User: The target is an alkyl hydroperoxide reductase subunit C/thiol specific antioxidant domain-containing protein from Odoribacter.

Target sequence: MEWHNRQIILPTRLPDKGICCDTLYPVLTTKKYKIFTYIDTLGCTACNFGALAWKQLIHEADSLNYDVAFLFYAHLKNYEEFETYLEINKFSYPIFYDYKGECNKQNKLPQHVFYQTFLLDENNKVLLIGNPTPGSNLWNLYKKIISQ

Starting minibinder: QHSSSEEEEEKLEKRFLKLMKDSPFDDSVKEKIMKLLEKILKSNSKNLKEEIAELHNELTEKIENEEQRFALQQIFIILLLLAKRRRRKKKKKQ

All structures and binding effects here are computational predictions, not experimental measurements.

The first trial is Q73T. The binder's Gln73, in helix 4, rests against target Tyr85 and hydrogen-bonds to target Asn89. What does threonine do?

Advisor: It ranks lower, so the starting design remains the parent. Thr73 still meets Tyr85 but loses the hydrogen bond, probably because it is too short to reach Asn89.

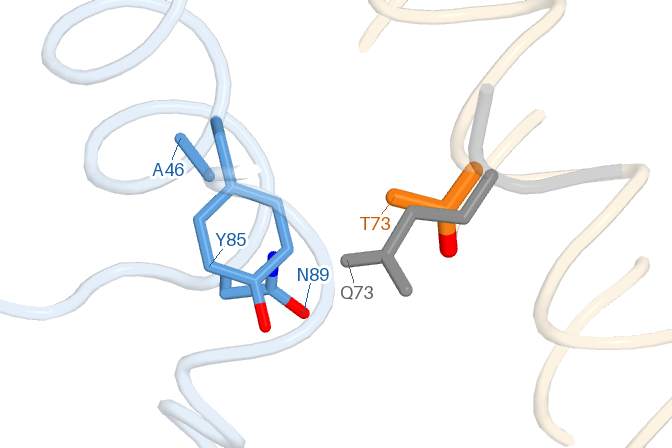
Q73T near target Tyr85 and Asn89, with the old side chain gray, the new one orange and target residues blue. Each close-up shows one of several predicted models, with close polar atoms joined by dashes; the text counts only contacts that most of the models share.

User: What about I77V? Binder Ile77, also in helix 4, lies against target Thr84, Tyr85 and Ile88.

Advisor: Predicted binding is improved, and this becomes the parent. Val77 keeps Thr84 and Tyr85 but gives up Ile88, while binder Lys49 settles against target Glu87. The contacts don't fully explain the gain, though a smaller hydrophobic side chain may let the helices sit together more comfortably.

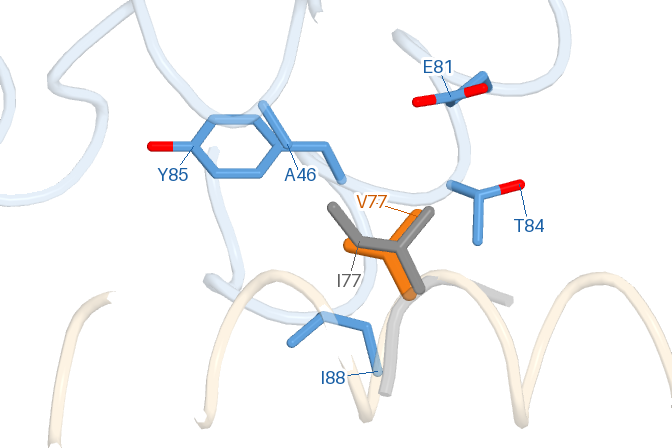
I77V beside target Thr84, Tyr85 and Ile88.

User: Binder Lys49, in helix 3, leans on target Glu87 and forms a salt bridge with it. How does K49R fare?

Advisor: Predicted binding is essentially unchanged, and the parent stays. Arg49 keeps the salt bridge without the close packing, suggesting that either positive side chain can serve.

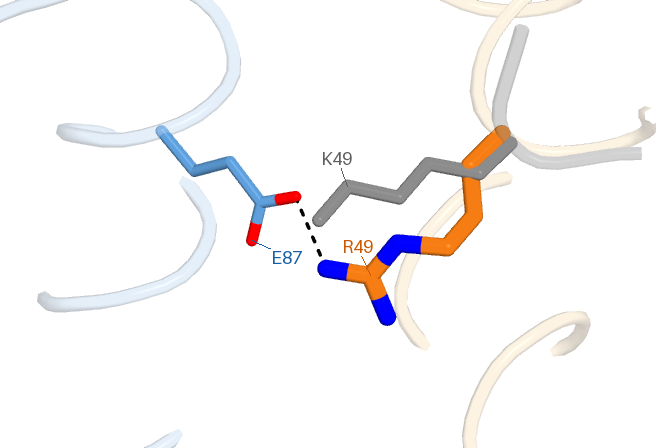
K49R with target Glu87.

User: F70K replaces a helix 4 phenylalanine that touches target Cys47. What follows?

Advisor: It ranks about level with the parent and is not kept. Lys70 only grazes Cys47, so the aromatic contact apparently contributes little.

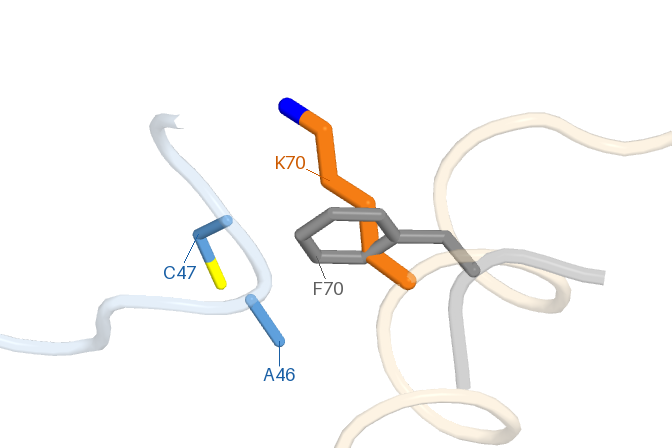
F70K near target Ala46 and Cys47.

User: Next is L80R/L81F, in helix 4. Binder Leu80 contacts target Thr84, Glu87 and Ile88, and Leu81 contacts target Glu80, Glu81 and Thr84.

Advisor: The pair scores far below the parent and is dropped. No reliable binding arrangement emerges, so new contacts can't be read. A charge and a bulky ring may fit poorly where leucines flank Thr84, but neither can be blamed individually.

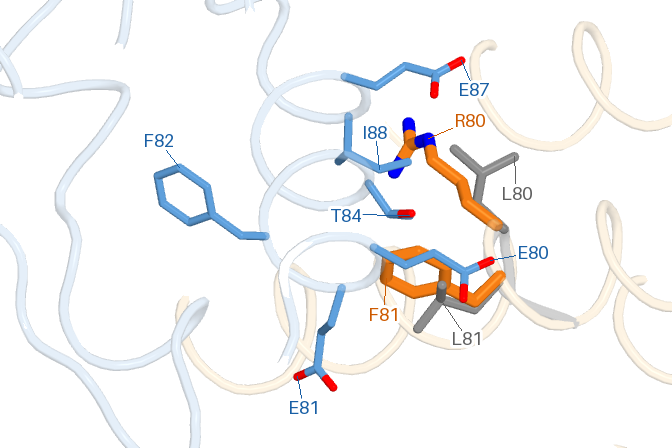
L80R/L81F overlaid on the parent's pose, near target Glu80, Glu81, Thr84, Glu87 and Ile88.

User: And Q74V/V77Y/L81H/R88N? In the parent, Gln74 touches target Cys47, Val77 meets target Thr84 and Tyr85, Leu81 lies on target Glu80, Glu81 and Thr84, and Arg88 forms a salt bridge with Glu80.

Advisor: Predicted binding is greatly reduced, with no dependable placement of the binder, so the parent stands. Rings at 77 and 81 could crowd the target helix, and asparagine lacks the charge for a salt bridge. Their separate effects are unknown.

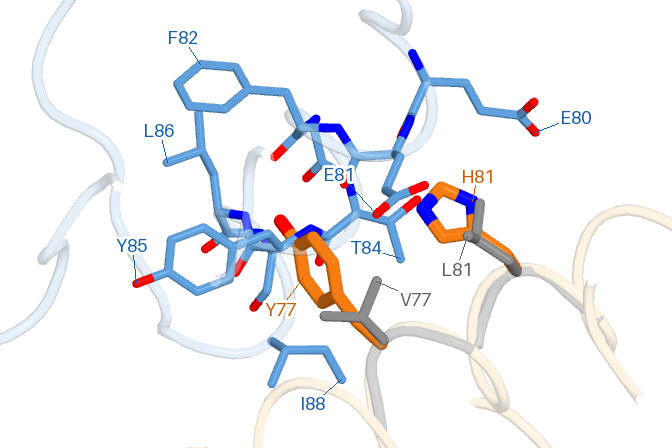
V77Y and L81H overlaid on the parent's pose, near target Glu80, Glu81, Thr84 and Tyr85.

User: H56L/Q74L/V77W/L81D changes binder Gln74, Val77 and Leu81 differently, along with His56, which reaches from helix 3 to target Ile88. How does it compare?

Advisor: It ranks far lower and is set aside, its docking uncertain. Tryptophan may be too large for position 77, and Asp81 would bring negative charge close to target Glu80 and Glu81. Both are plausible causes, but neither is isolated.

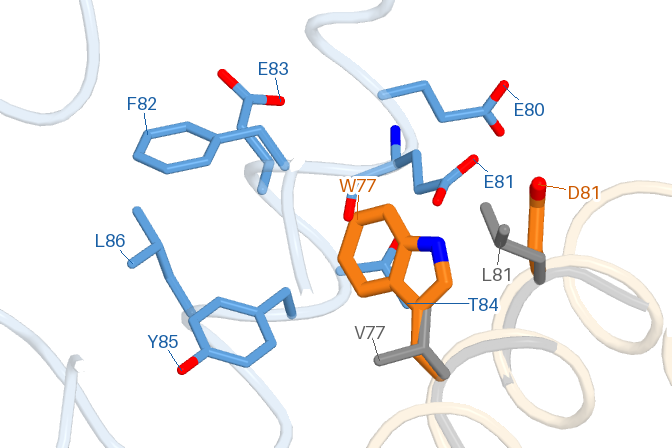
V77W and L81D overlaid on the parent's pose, near target Glu80, Glu81, Thr84 and Tyr85.

User: Consider Q73R/F76R/L81Y/R88K. Binder Gln73 hydrogen-bonds to target Asn89, Phe76 brushes target Ile88, Leu81 covers target Glu80, Glu81 and Thr84, and Arg88 pairs with Glu80.

Advisor: This is expected to hurt badly and is not carried forward. The complex is too uncertain to assign contacts. Every variant that has lost a credible pose so far replaces Leu81, hinting that an aliphatic side chain matters there, although other substitutions always accompany it.

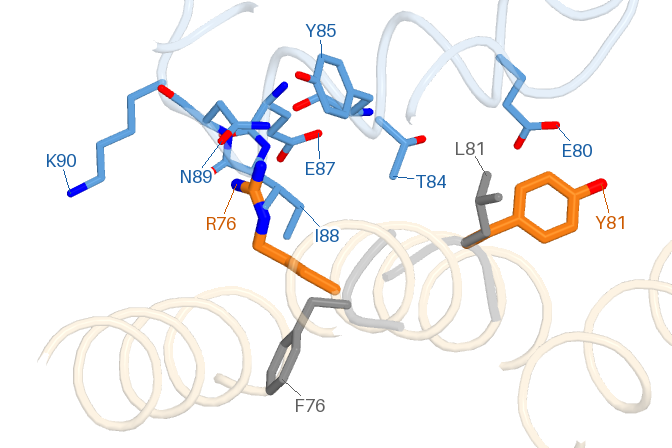
F76R and L81Y overlaid on the parent's pose, near target Glu80, Thr84, Ile88 and Lys90.

User: K49R/N57D/F70K/I78T revisits binder Lys49, paired with target Glu87, and Phe70, on target Cys47. Asn57 in helix 3 just skims target Lys90, and Ile78 has no lasting target contact. What happens?

Advisor: It scores above the parent and replaces it, with all four substitutions. Asp57 gains a salt bridge to Lys90, Arg49 keeps the one to Glu87, Lys70 grazes target Asn48, and Thr78 makes no consistent contact. Since K49R and F70K were each neutral alone, the new charge pair is a likely contributor, though an effect of I78T or of the combination remains possible.

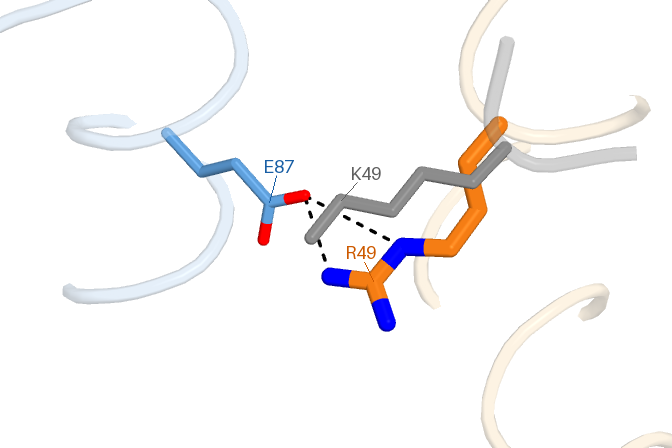
K49R, one substitution in this trial, with target Glu87.

User: What does E6R do? Binder Glu6, in helix 1, has no regular contact with the target.

Advisor: Predicted binding is about the same, so the parent is retained. Arg6 doesn't engage the target either, which probably explains why reversing the charge matters so little.

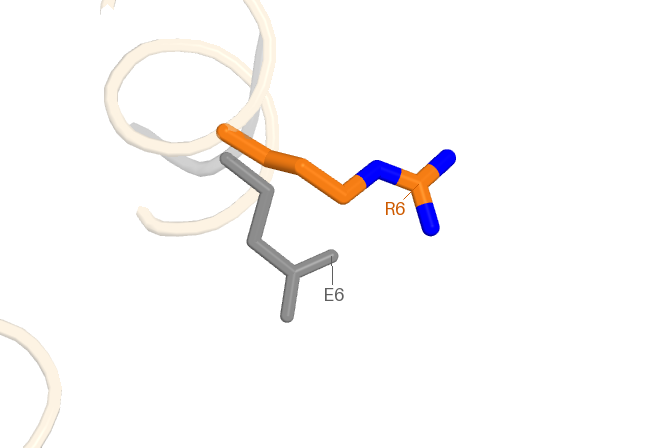
E6R, with no target residue close enough to draw.

User: Now Q73K/K84E. Binder Gln73 currently touches target Cys47 and hydrogen-bonds to Asn89. Binder Lys84, in helix 4, hydrogen-bonds to target Thr84 and forms a salt bridge with Glu87.

Advisor: It ranks far below the parent and is discarded, with no trustworthy bound structure. Glu84 would face the target's Glu87 with like charge, and Lys73 may be a poor partner for Asn89. Either or both could be responsible.

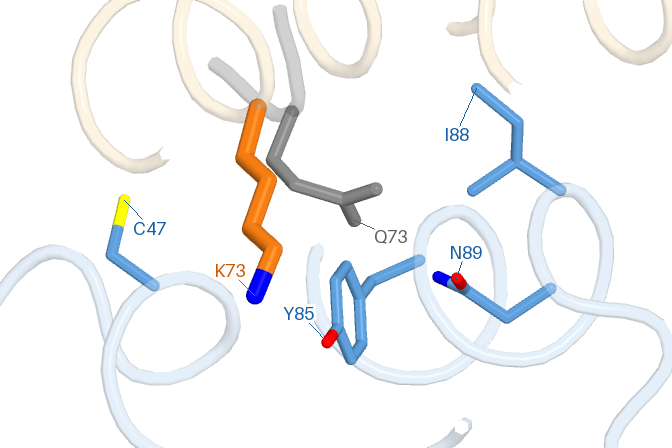
Q73K near target Cys47, Tyr85, Ile88 and Asn89.

User: S5D/Q73E changes that same glutamine, beside target Cys47 and Asn89, plus binder Ser5 in helix 1, which has no stable target contact. How does it rank?

Advisor: It ranks higher and becomes the parent. Glu73 keeps the Asn89 hydrogen bond and trades Cys47 for Tyr85, while binder Val77 regains target Ile88. Glutamate has glutamine's reach, which threonine lacks, and may accept the hydrogen bond more strongly. Asp5 makes no lasting contact, so Q73E is the likelier cause, but it is not tested alone.

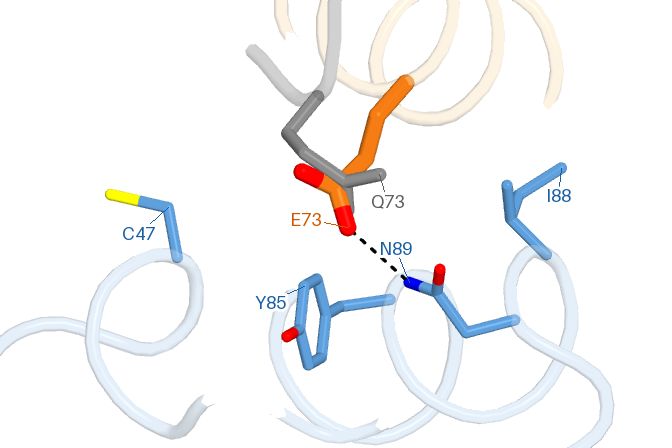
Q73E near target Cys47, Tyr85, Ile88 and Asn89.

User: Binder Ser4, in helix 1, has no persistent target contact. Does S4A matter?

Advisor: It scores about even with the parent and is not adopted. Ala4 also stays off the interface, so the lost hydroxyl seems unimportant.

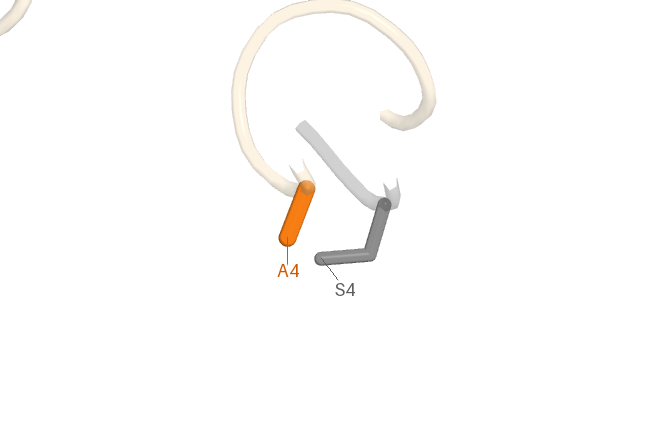
S4A, with no target residue within drawing range.

User: How about L81I/R88Q? Binder Leu81 sits against target Glu80, Glu81 and Thr84, and Arg88 forms a salt bridge with Glu80.

Advisor: Predicted binding is reduced, so the parent holds. Ile81 keeps the same neighbors, but Gln88 loses the salt bridge. Elsewhere, binder Arg69 hydrogen-bonds to the backbone of target Cys47, Lys70 touches Cys47, Val77 shifts from target Ile88 to Glu81, and Leu80 leaves target Glu87. The lost charge pair is a likely cost, though isoleucine's different branching may also disturb the fit.

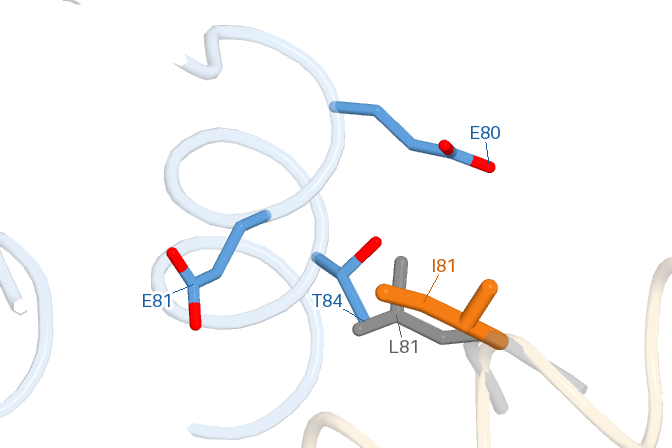
L81I against target Glu80, Glu81 and Thr84.

User: In R49K/D57S, both binder residues start with salt bridges, Arg49 to target Glu87 and Asp57 to target Lys90. What is the result?

Advisor: It is expected to hurt, and the parent stays. Lys49 keeps its bridge, whereas Ser57 loses hold of the target. Binder Arg69 and Lys70 pick up target Cys47 and Gln74 meets target Cys44, but Val77 and Leu80 slip off target Ile88, and Leu80 off Glu87. Lysine and arginine performed alike at 49 earlier, so the missing Lys90 bridge is the more probable explanation.

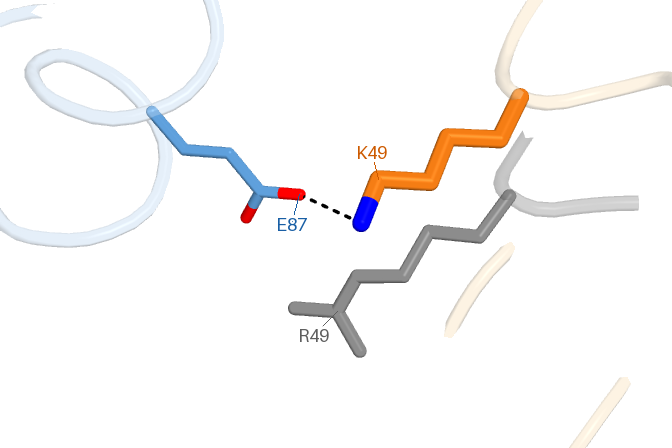
R49K with target Glu87.

User: And K89I? Binder Lys89, in helix 4, makes no sustained contact with the target.

Advisor: Predicted binding is effectively unchanged, and the parent is kept. The isoleucine finds no steady partner either, so its hydrophobic surface apparently adds nothing.

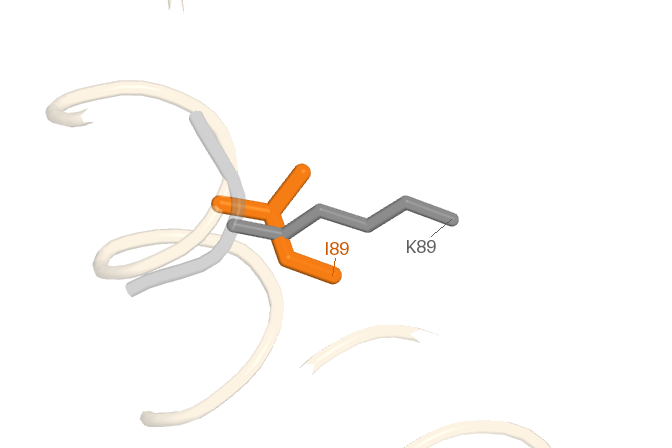
K89I, with no target residue near enough to show.

User: Which design is best overall, and what does this target want?

Advisor: The best carries S5D/K49R/N57D/F70K/Q73E/V77 from I77V/I78T. It ranks far above the start, and its modelled interface is confident.

Final sequence: QHSSDEEEEEKLEKRFLKLMKDSPFDDSVKEKIMKLLEKILKSNSKNLREEIAELHDELTEKIENEEQRKALEQIFVTLLLLAKRRRRKKKKKQ

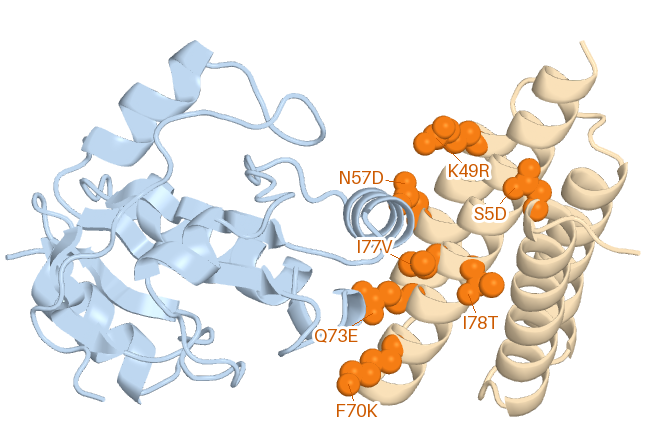
The final complex, with the target pale blue, the binder pale orange and side chains that differ from the start as orange spheres.

The predictions favor a compact hydrophobic center on binder helix 4, with Val77, Leu80 and Leu81 around target Thr84. Val77 also meets target Tyr85, and joins Leu80, Phe76 and His56 on target Ile88.

Around that center, they favor complementary charge: binder Arg85 and Arg88 for target Glu80, Arg15 for Glu81, Lys84 and either arginine or lysine at 49 for Glu87, and Asp57 for Lys90. Position 73 appears to suit a hydrogen-bond acceptor long enough to reach target Asn89, such as glutamate or glutamine. Positions 4, 6, 70 and 89 tolerate the substitutions tried.

The predictions argue against threonine at 73. On the less direct evidence of combined substitutions, they also disfavor aromatic rings at 77 or 81, positive charge at 73, 76 or 80, negative charge at 81 or 84, and giving up the salt bridges from binder positions 57 and 88.